User: The target is a bacterial ankyrin repeat domain-containing protein.

Target sequence: MGKKKKNLPKNFDELINVGDISALKEVFTRCELDARGGSSKSTALCFYQVPNELVRWLVEQGADINARDNYRKTPLHKHAMSWCGNTELLLDLVQM

Starting antibody Fv, numbered sequentially along each chain: VH: QVQLQESGAELVRPGASVKLSCKASGYTSTNNAINWVKQRPGQGLEWIGNINLLNGVTNYNQKFKDKATLTVDKSSNTAYIQLSSPTSEDSAVYYCTRSHDLVYYWGQGTTLTVSA VL: DIQLTQSPALMSASPGEKVTMTCSASSSDIPIYWYQQKPRSSPKPWIYLTSELASGVPARFSGSGSGTSYSLTISSMEAEDAATYYCQQIHSYPYTFGGGTKLELK

Predicted starting complex, target first:
């Protein structure tokens, strides 16, 4: 009924780290797909431990896989720079 | 499809620590949570907490923080719940659940009976 | 903690009757999940995100609600629908369940 929030919940890191995919998807019934959080104002796709299933689901829902954080980094850029995360999946999804 | 196989029924004396298991099978290793739920007749369903099968990160219901300890053995894809100093109030069916997509899939449950 | 209060605790319905049970939440506009549980069986996912049917759930079931009031409805009772139904929230920790509604065949 109300408008979706532009900011991720404060505990989004906790949800990412435990990997409760149902609870993560529930966040996006109340937050915009491109909602931002953390010091870099990152979308969910920029979180290093983001589960692959959430990445696929967000893109299927219309999330902008190329949205940049406050440092102009895309999700693929951040995951590739950190030598971790979902670099291969993000590369495949960007090229679609 | 992932299946959750829980350990068999347990009968324990008060104070004797008990450890129940939940093995996930039919599944390649990913970042995924196992939740634990307690069911007593007349008390309904209570969420105990969850644990990540890969990295062991936990969240606890504060009510169970001093009662339950959640651990994992990622090599066998098994989650455990250990109950300290069990009393008759801990007699219940304990379920493990796994989130997938937008729903939770439940194990068959383990009945724990703590003798008086 | 978000409290979920289900009513009625116990109800009966004859085949073909419309059934409605409710789940009242202490917090507004949260997605509600529903489970069906039969004796000696684990709960089964039934409805997620307030209104979406889980896989294999017959079309006679529906979920609705907003604000603090949510419901599960069976348009026409069938014998196999006799069970206990629980609502749940996964909006915030600790996750919580309602007390259950036991539906019996009359």
């Amino acid at each position: 009924m109300g408008k979706k929030k532009k900011n991720l919940p404060k505990n989004f890191d906790e949800l990412i780290n435990v990997g409760d995919i149902s609870a993560l998807k529930e966040v996006f019934t109340r937050c915009e797909l491109d909602a931002r959080g953390g010091s870099s104002k990152s979308t969910a796709l920029c979180f290093y431990q983001v589960p692959n299933e959430l990445v696929r689901w967000l893109v299927e829902q219309g999330a902008d896989i190329n949205a940049r954080d406050n440092y102009r980094k895309t999700p693929l850029h951040k995951h590739a720079m950190s030598w971790c995360g979902n670099t291969e999946l993000l590369l495949d999804l960007v090229q679609m | 499809q992932v299946q959750l196989q829980e350990s068999g029924a347990e009968l324990v004396r008060p104070g004797a620590s008990v450890k129940l298991s939940c093995k996930a099978s039919g599944y390649t290793s990913t970042n995924n949570a196992i939740n634990w739920v307690k069911q007593r007749p007349g008390q309904g369903l209570e969420w105990i907490g969850n644990i990540n099968l890969l990295n062991g990160v936990t969240n606890y219901n504060q009510k169970f923080k001093d009662k339950a300890t959640l651990t994992v053995d990622k090599s066998s894809n098994t989650a455990y719940i250990q109950l300290s100093s069990p009393t008759s109030e801990d007699s219940a069916v304990y379920y493990c659940t796994r989130s997938h997509d937008l729903v939770y899939y439940w194990g068959q449950g383990t009945t724990l009976t703590v003798s008086a | 903690d978000i409290q979920l209060t289900q009513s009625p605790a116990l109800m009966s319905a004859s085949p073909g009757e419309k059934v409605t049970m409710t789940c009242s939440a202490s917090s507004s506009d949260i997605p509600i999940y529903w489970y069906q549980q039969k004796p000696r069986s684990s709960p089964k996912p039934w409805i997620y995100l307030t209104s979406e049917l889980a896989s294999g759930v017959p079309a006679r079931f529906s979920g609705s609600g907003s604000g603090t009031s949510y419901s599960l409805t069976i348009s026409s009772m069938e014998a196999e629908d006799a069970a206990t139904y629980y609502c749940q929230q996964i909006h915030s920790y600790p996750y919580t369940f309602g007390g259950g509604t036991k539906l019996e065949l009359k």

All structures and binding outcomes here are computed rather than measured.

Does the heavy-chain S99L candidate improve binding?

Expert: No, a large regression is predicted. Heavy-chain S99 hydrogen-bonds to target D20 and the backbone of target I21, whereas with leucine the antibody finds no reliable binding position. Leucine lacks the hydroxyl and probably crowds the site.

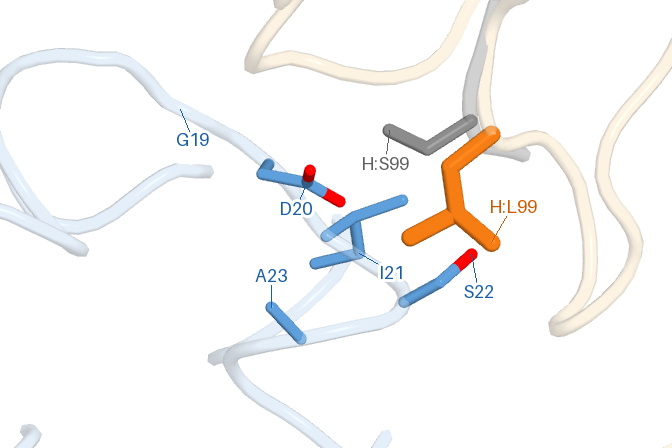
Heavy-chain S99L laid onto the earlier pose beside target D20 and I21, with the old side chain gray, the new one orange and target residues blue. The close-ups each come from a single predicted structure, whose polar contacts are dashed; the text follows the consensus of the predictions, so the two can differ.

User: Good or bad for binding: heavy-chain N31S?

Expert: Neither, as modelled. Asparagine grazes target G19, Q49 and P51, while serine hydrogen-bonds to the target backbone at G19 and I21 and rests against I21. These added contacts bring no clear benefit, so the starting design remains the current lead.

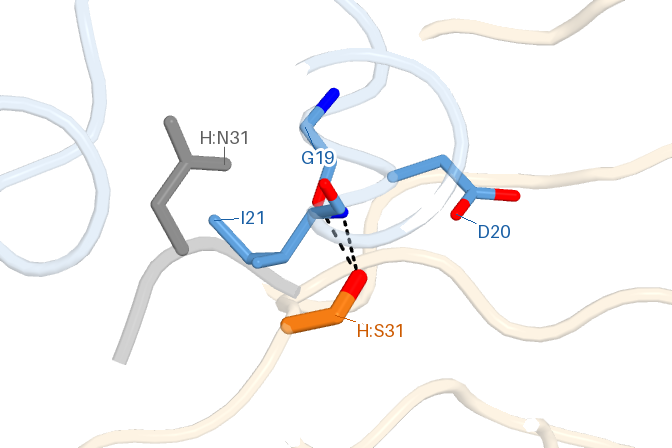
Heavy-chain N31S near target G19, D20 and I21, with the old binder laid onto the new pose.

User: Does heavy-chain S99Y+L102Y strengthen the hold on the target?

Expert: No, predicted binding gets far weaker. The swaps replace the serine bonded to target D20 and the leucine lying against target K25, and no dependable complex emerges. Bulk at heavy-chain 99 is again a suspect, though L102Y may contribute.

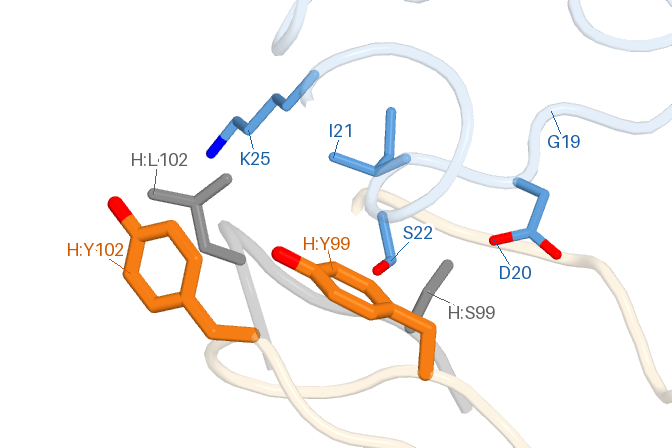
Heavy-chain S99Y+L102Y with target D20, I21, S22 and K25.

User: In which direction does heavy-chain N35D+N50P+D101L push binding?

Expert: Sharply downward, in the prediction. Originally, heavy-chain N35 brushes target D20, heavy-chain N50 leans on target V18, and heavy-chain D101 forms a salt bridge with target K25. The candidate cannot be placed with confidence. Charge repulsion, a backbone strained by proline or the missing salt bridge could each be responsible.

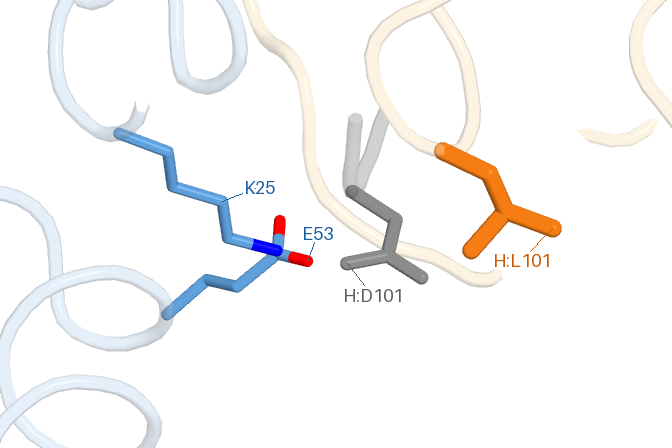
Heavy-chain D101L with target K25 and E53.

User: Is heavy-chain S99K an improvement?

Expert: No, it is a large computed regression. Lysine could in principle pair with target D20, yet serine's hydrogen bonds give way to no trustworthy arrangement. As with leucine and tyrosine, the side chain is probably too big.

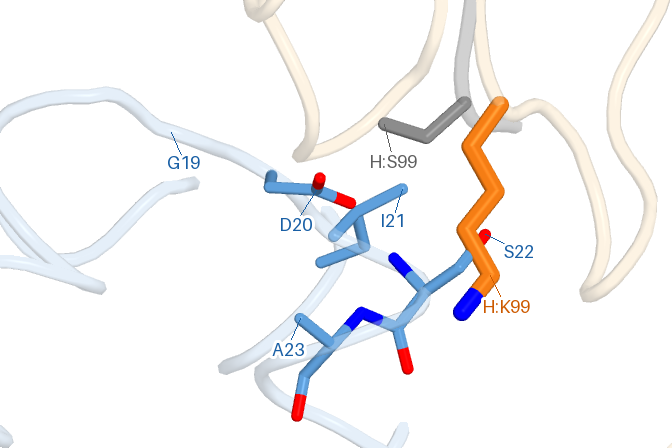
Heavy-chain S99K laid onto the earlier pose beside target D20, I21 and S22.

User: Is light-chain I90V+H91F good or bad for binding?

Expert: Bad, by a wide predicted margin. Light-chain I90 nestles against target S22, A23 and E26, and light-chain H91 hydrogen-bonds to target E26 and R30. The new placement is too uncertain to read, but valine offers less surface and phenylalanine has no polar side-chain atoms, so either might hurt.

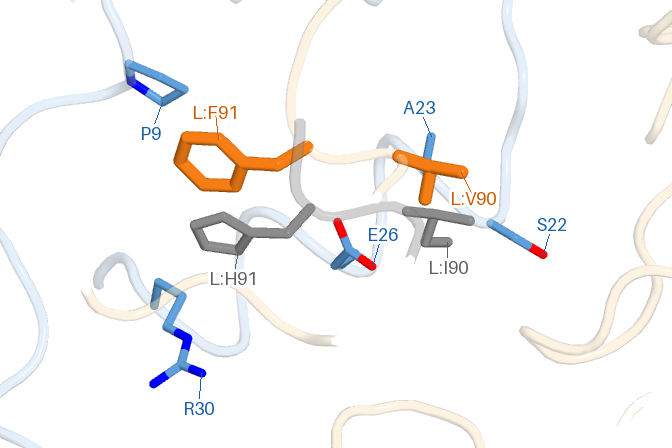
Light-chain I90V+H91F with target S22, A23, E26 and R30.

User: Does heavy-chain L54E+N55L + light-chain H91R strengthen binding?

Expert: Yes, modelled binding strengthens, and this becomes the current lead. Light-chain R91 trades histidine's hydrogen bonds for a salt bridge with target E26, despite sitting near the positive target R30. Heavy-chain L55 gives up a bond to the target N17 backbone and meets target Q49, while heavy-chain 54 has no lasting contact either way. The salt bridge may help, but the credit belongs to the set.

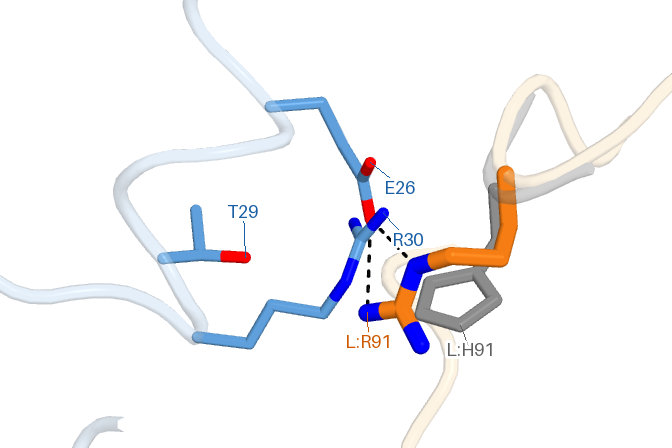
Light-chain H91R with target E26, T29 and R30.

User: Which way does heavy-chain L55H push binding?

Expert: Nowhere; it is expected to stay put. Histidine recovers the bond to the target N17 backbone but loses leucine's contact with target Q49, apparently an even trade. Leucine stays.

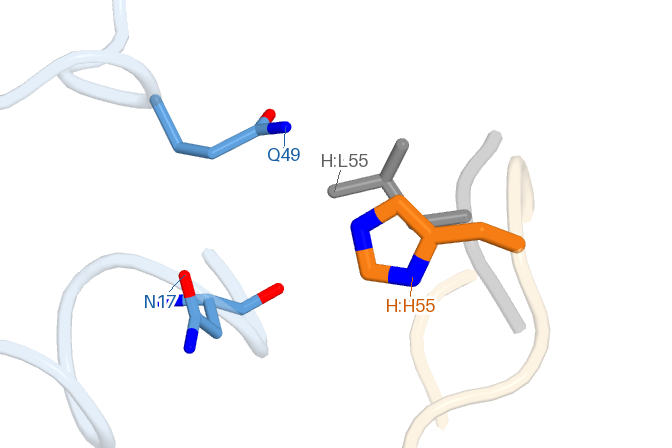
Heavy-chain L55H with target N17 and Q49.

User: Does heavy-chain N59S represent an improvement?

Expert: Yes, a predicted improvement, and it joins the current lead. Both side chains only skim target V18, so local contacts do not explain it. Elsewhere, heavy-chain N31 and N32 gain bonds to the target backbone at Q49 and I21, while heavy-chain D101 loses backbone bonds to target S22 and E53. The smaller residue may let the interface settle differently.

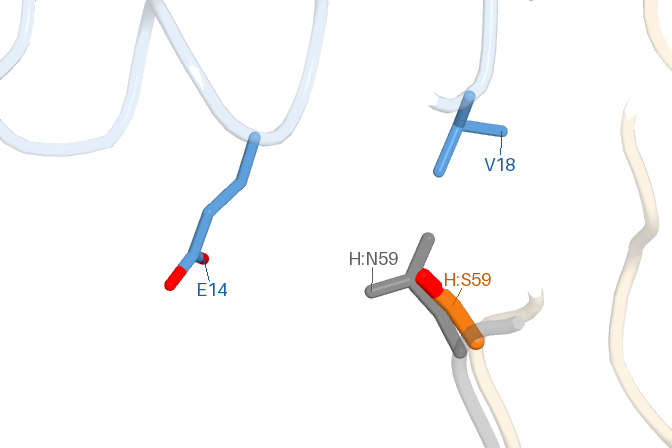
Heavy-chain N59S with target E14 and V18.

User: Good or bad for binding: light-chain E52K?

Expert: Bad, as computed, so it is dropped. Neither residue steadily touches the target, but heavy-chain N31, A33 and H100 lose hydrogen bonds to target Q49, G19 and E53, respectively. Any effect of the charge reversal seems indirect.

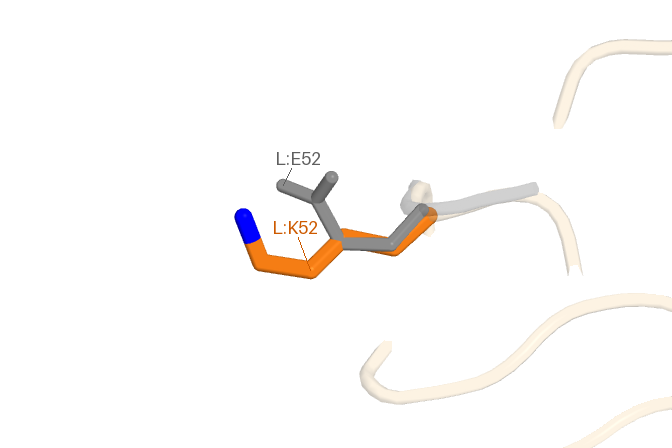
Light-chain E52K, with no target residue close enough to draw.

User: Does heavy-chain N50T + light-chain Y33K tighten the antibody's hold?

Expert: Yes, predicted binding strengthens, making this the current lead. Light-chain K33 replaces tyrosine's hydrogen bond to target E26 with a salt bridge. Heavy-chain T50 sits against target V18, which asparagine only grazes in the preceding lead, and heavy-chain S59 and S99 gain bonds to target E14 and S22. Lysine suits an acidic partner and threonine's methyl a hydrophobic one, so either swap could help.

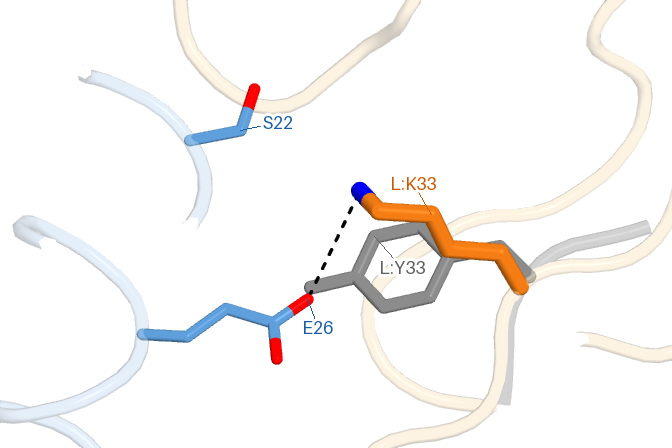
Light-chain Y33K with target S22 and E26.

User: In which direction does heavy-chain Y104F + light-chain P31V+R91H move binding?

Expert: Downward, as modelled, so the current lead stands. Heavy-chain Y104 hydrogen-bonds to target D20 and lies against target D20 and S22, whereas phenylalanine, lacking the hydroxyl, keeps no stable contact. Light-chain V31 retains target E26 and adds R30, while light-chain 91 shifts from target R30 to P9. The lost hydroxyl is a plausible cause, though it is not isolated.

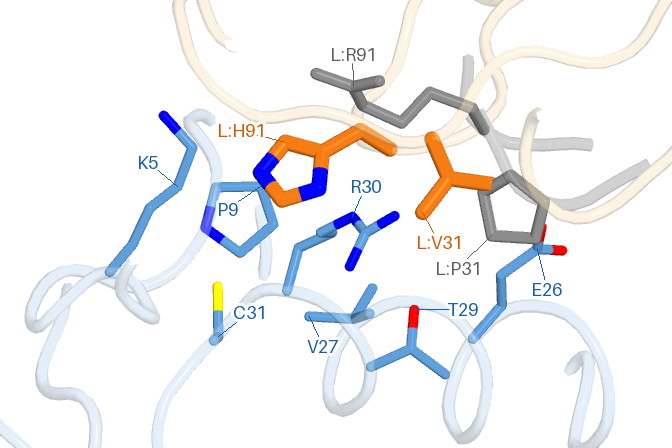
Light-chain P31V+R91H with target K5, P9, E26 and R30.

User: Does heavy-chain T58K + light-chain R91Y improve binding?

Expert: No; predicted binding is neither better nor worse, and neither swap is kept. In the current lead, light-chain R91 rests on target R30, near the like charges of target K5 and R30, and no longer bridges to target E26. Tyrosine instead lies against target P9, V27 and C31. Heavy-chain 58 hardly reaches target V18 either way. Heavy-chain N35 and N52 lose contacts, perhaps offsetting any relief from repulsion.

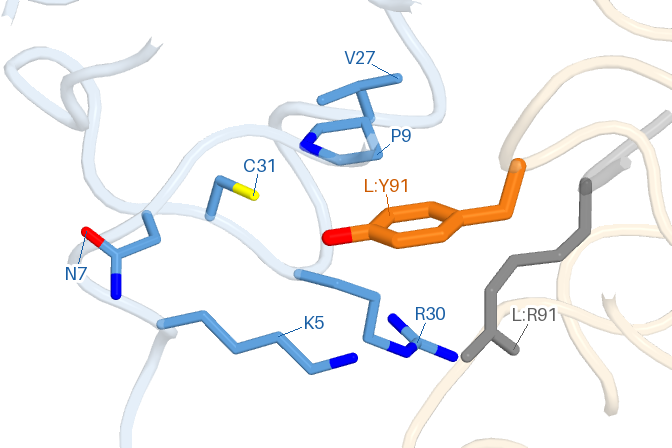
Light-chain R91Y with target K5, P9, V27, R30 and C31.

User: On the current lead, is light-chain E52K good or bad?

Expert: Neither, by this prediction, and it is not adopted. The position again has no consistent target contact, though heavy-chain S99 loses its bond to the target S22 backbone. The swap's earlier cost seems to depend on the surrounding design.

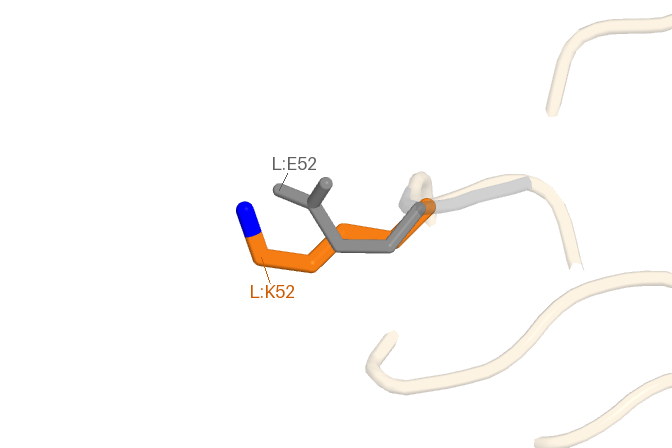
Light-chain E52K, with no target residue within drawing range.

User: Does light-chain I90N+R91I strengthen the grip?

Expert: No, computed binding stays roughly level, leaving the current lead unchanged. Light-chain N90 exchanges packing against target S22, A23 and E26 for a hydrogen bond to S22. Light-chain I91 touches target E26 and R30 without arginine's charge. Gains and losses may cancel.

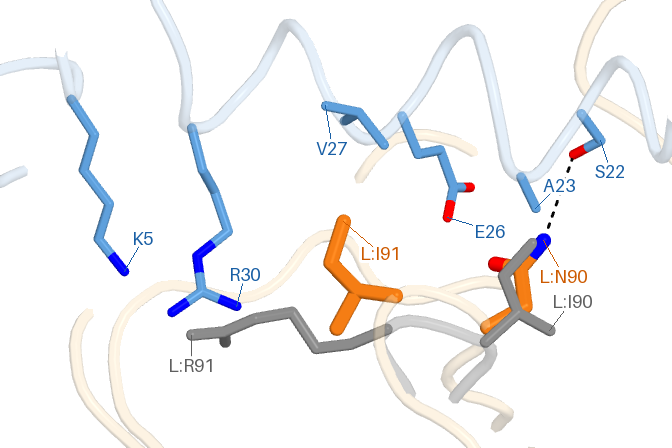
Light-chain I90N+R91I with target S22, A23, E26 and R30.

User: Where does light-chain K33R push binding?

Expert: Nowhere, according to the prediction, so lysine stays. Both residues form a salt bridge with target E26, suggesting that the positive charge matters more than its shape.

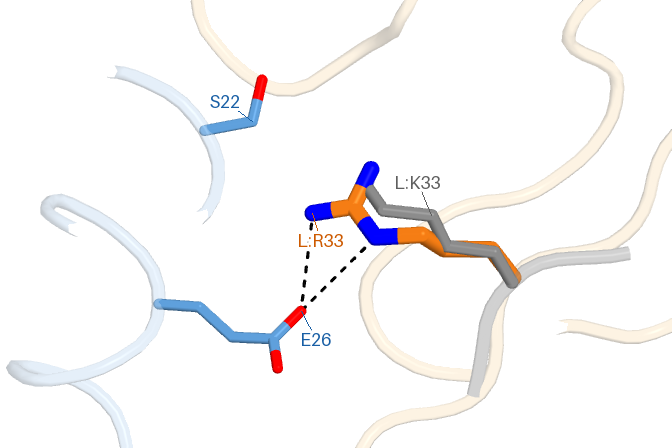
Light-chain K33R with target S22 and E26.

User: Which design is best overall, and what does this target want?

Expert: The best carries heavy-chain N50T+L54E+N55L+N59S and light-chain Y33K+H91R. It is predicted to bind far better than the start, with moderate confidence in its interface.

Final sequence: VH: QVQLQESGAELVRPGASVKLSCKASGYTSTNNAINWVKQRPGQGLEWIGTINLELGVTSYNQKFKDKATLTVDKSSNTAYIQLSSPTSEDSAVYYCTRSHDLVYYWGQGTTLTVSA VL: DIQLTQSPALMSASPGEKVTMTCSASSSDIPIKWYQQKPRSSPKPWIYLTSELASGVPARFSGSGSGTSYSLTISSMEAEDAATYYCQQIRSYPYTFGGGTKLELK

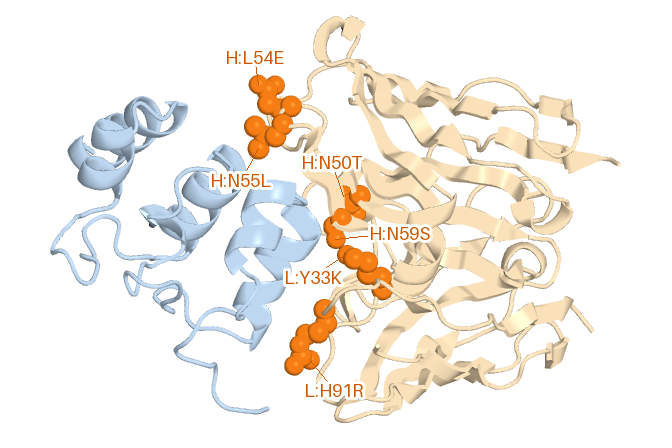
The final complex, with the target pale blue, the binder pale orange and side chains that differ from the start as orange spheres.

The predictions favor a polar core around target D20 and S22: a small serine at heavy-chain 99, supported by heavy-chain N35 and the hydroxyl of Y104. They also favor complementary charges, with heavy-chain D101 facing target K25 and lysine or arginine at light-chain 33 facing target E26. Compact heavy-chain T50 and V57 cover target V18, heavy-chain N52 bonds to the nearby target backbone, and heavy-chain S59 reaches target E14.

Heavy-chain 55 accepts leucine or histidine, and light-chain 91 appears to accept arginine, tyrosine or isoleucine, at least alongside their companion swaps. Above all, the predictions disfavor bulk at heavy-chain 99. Less directly, because the evidence comes from combined swaps, they caution against removing the heavy-chain Y104 hydroxyl, placing an acid beside target D20 or giving up the salt bridge to target K25.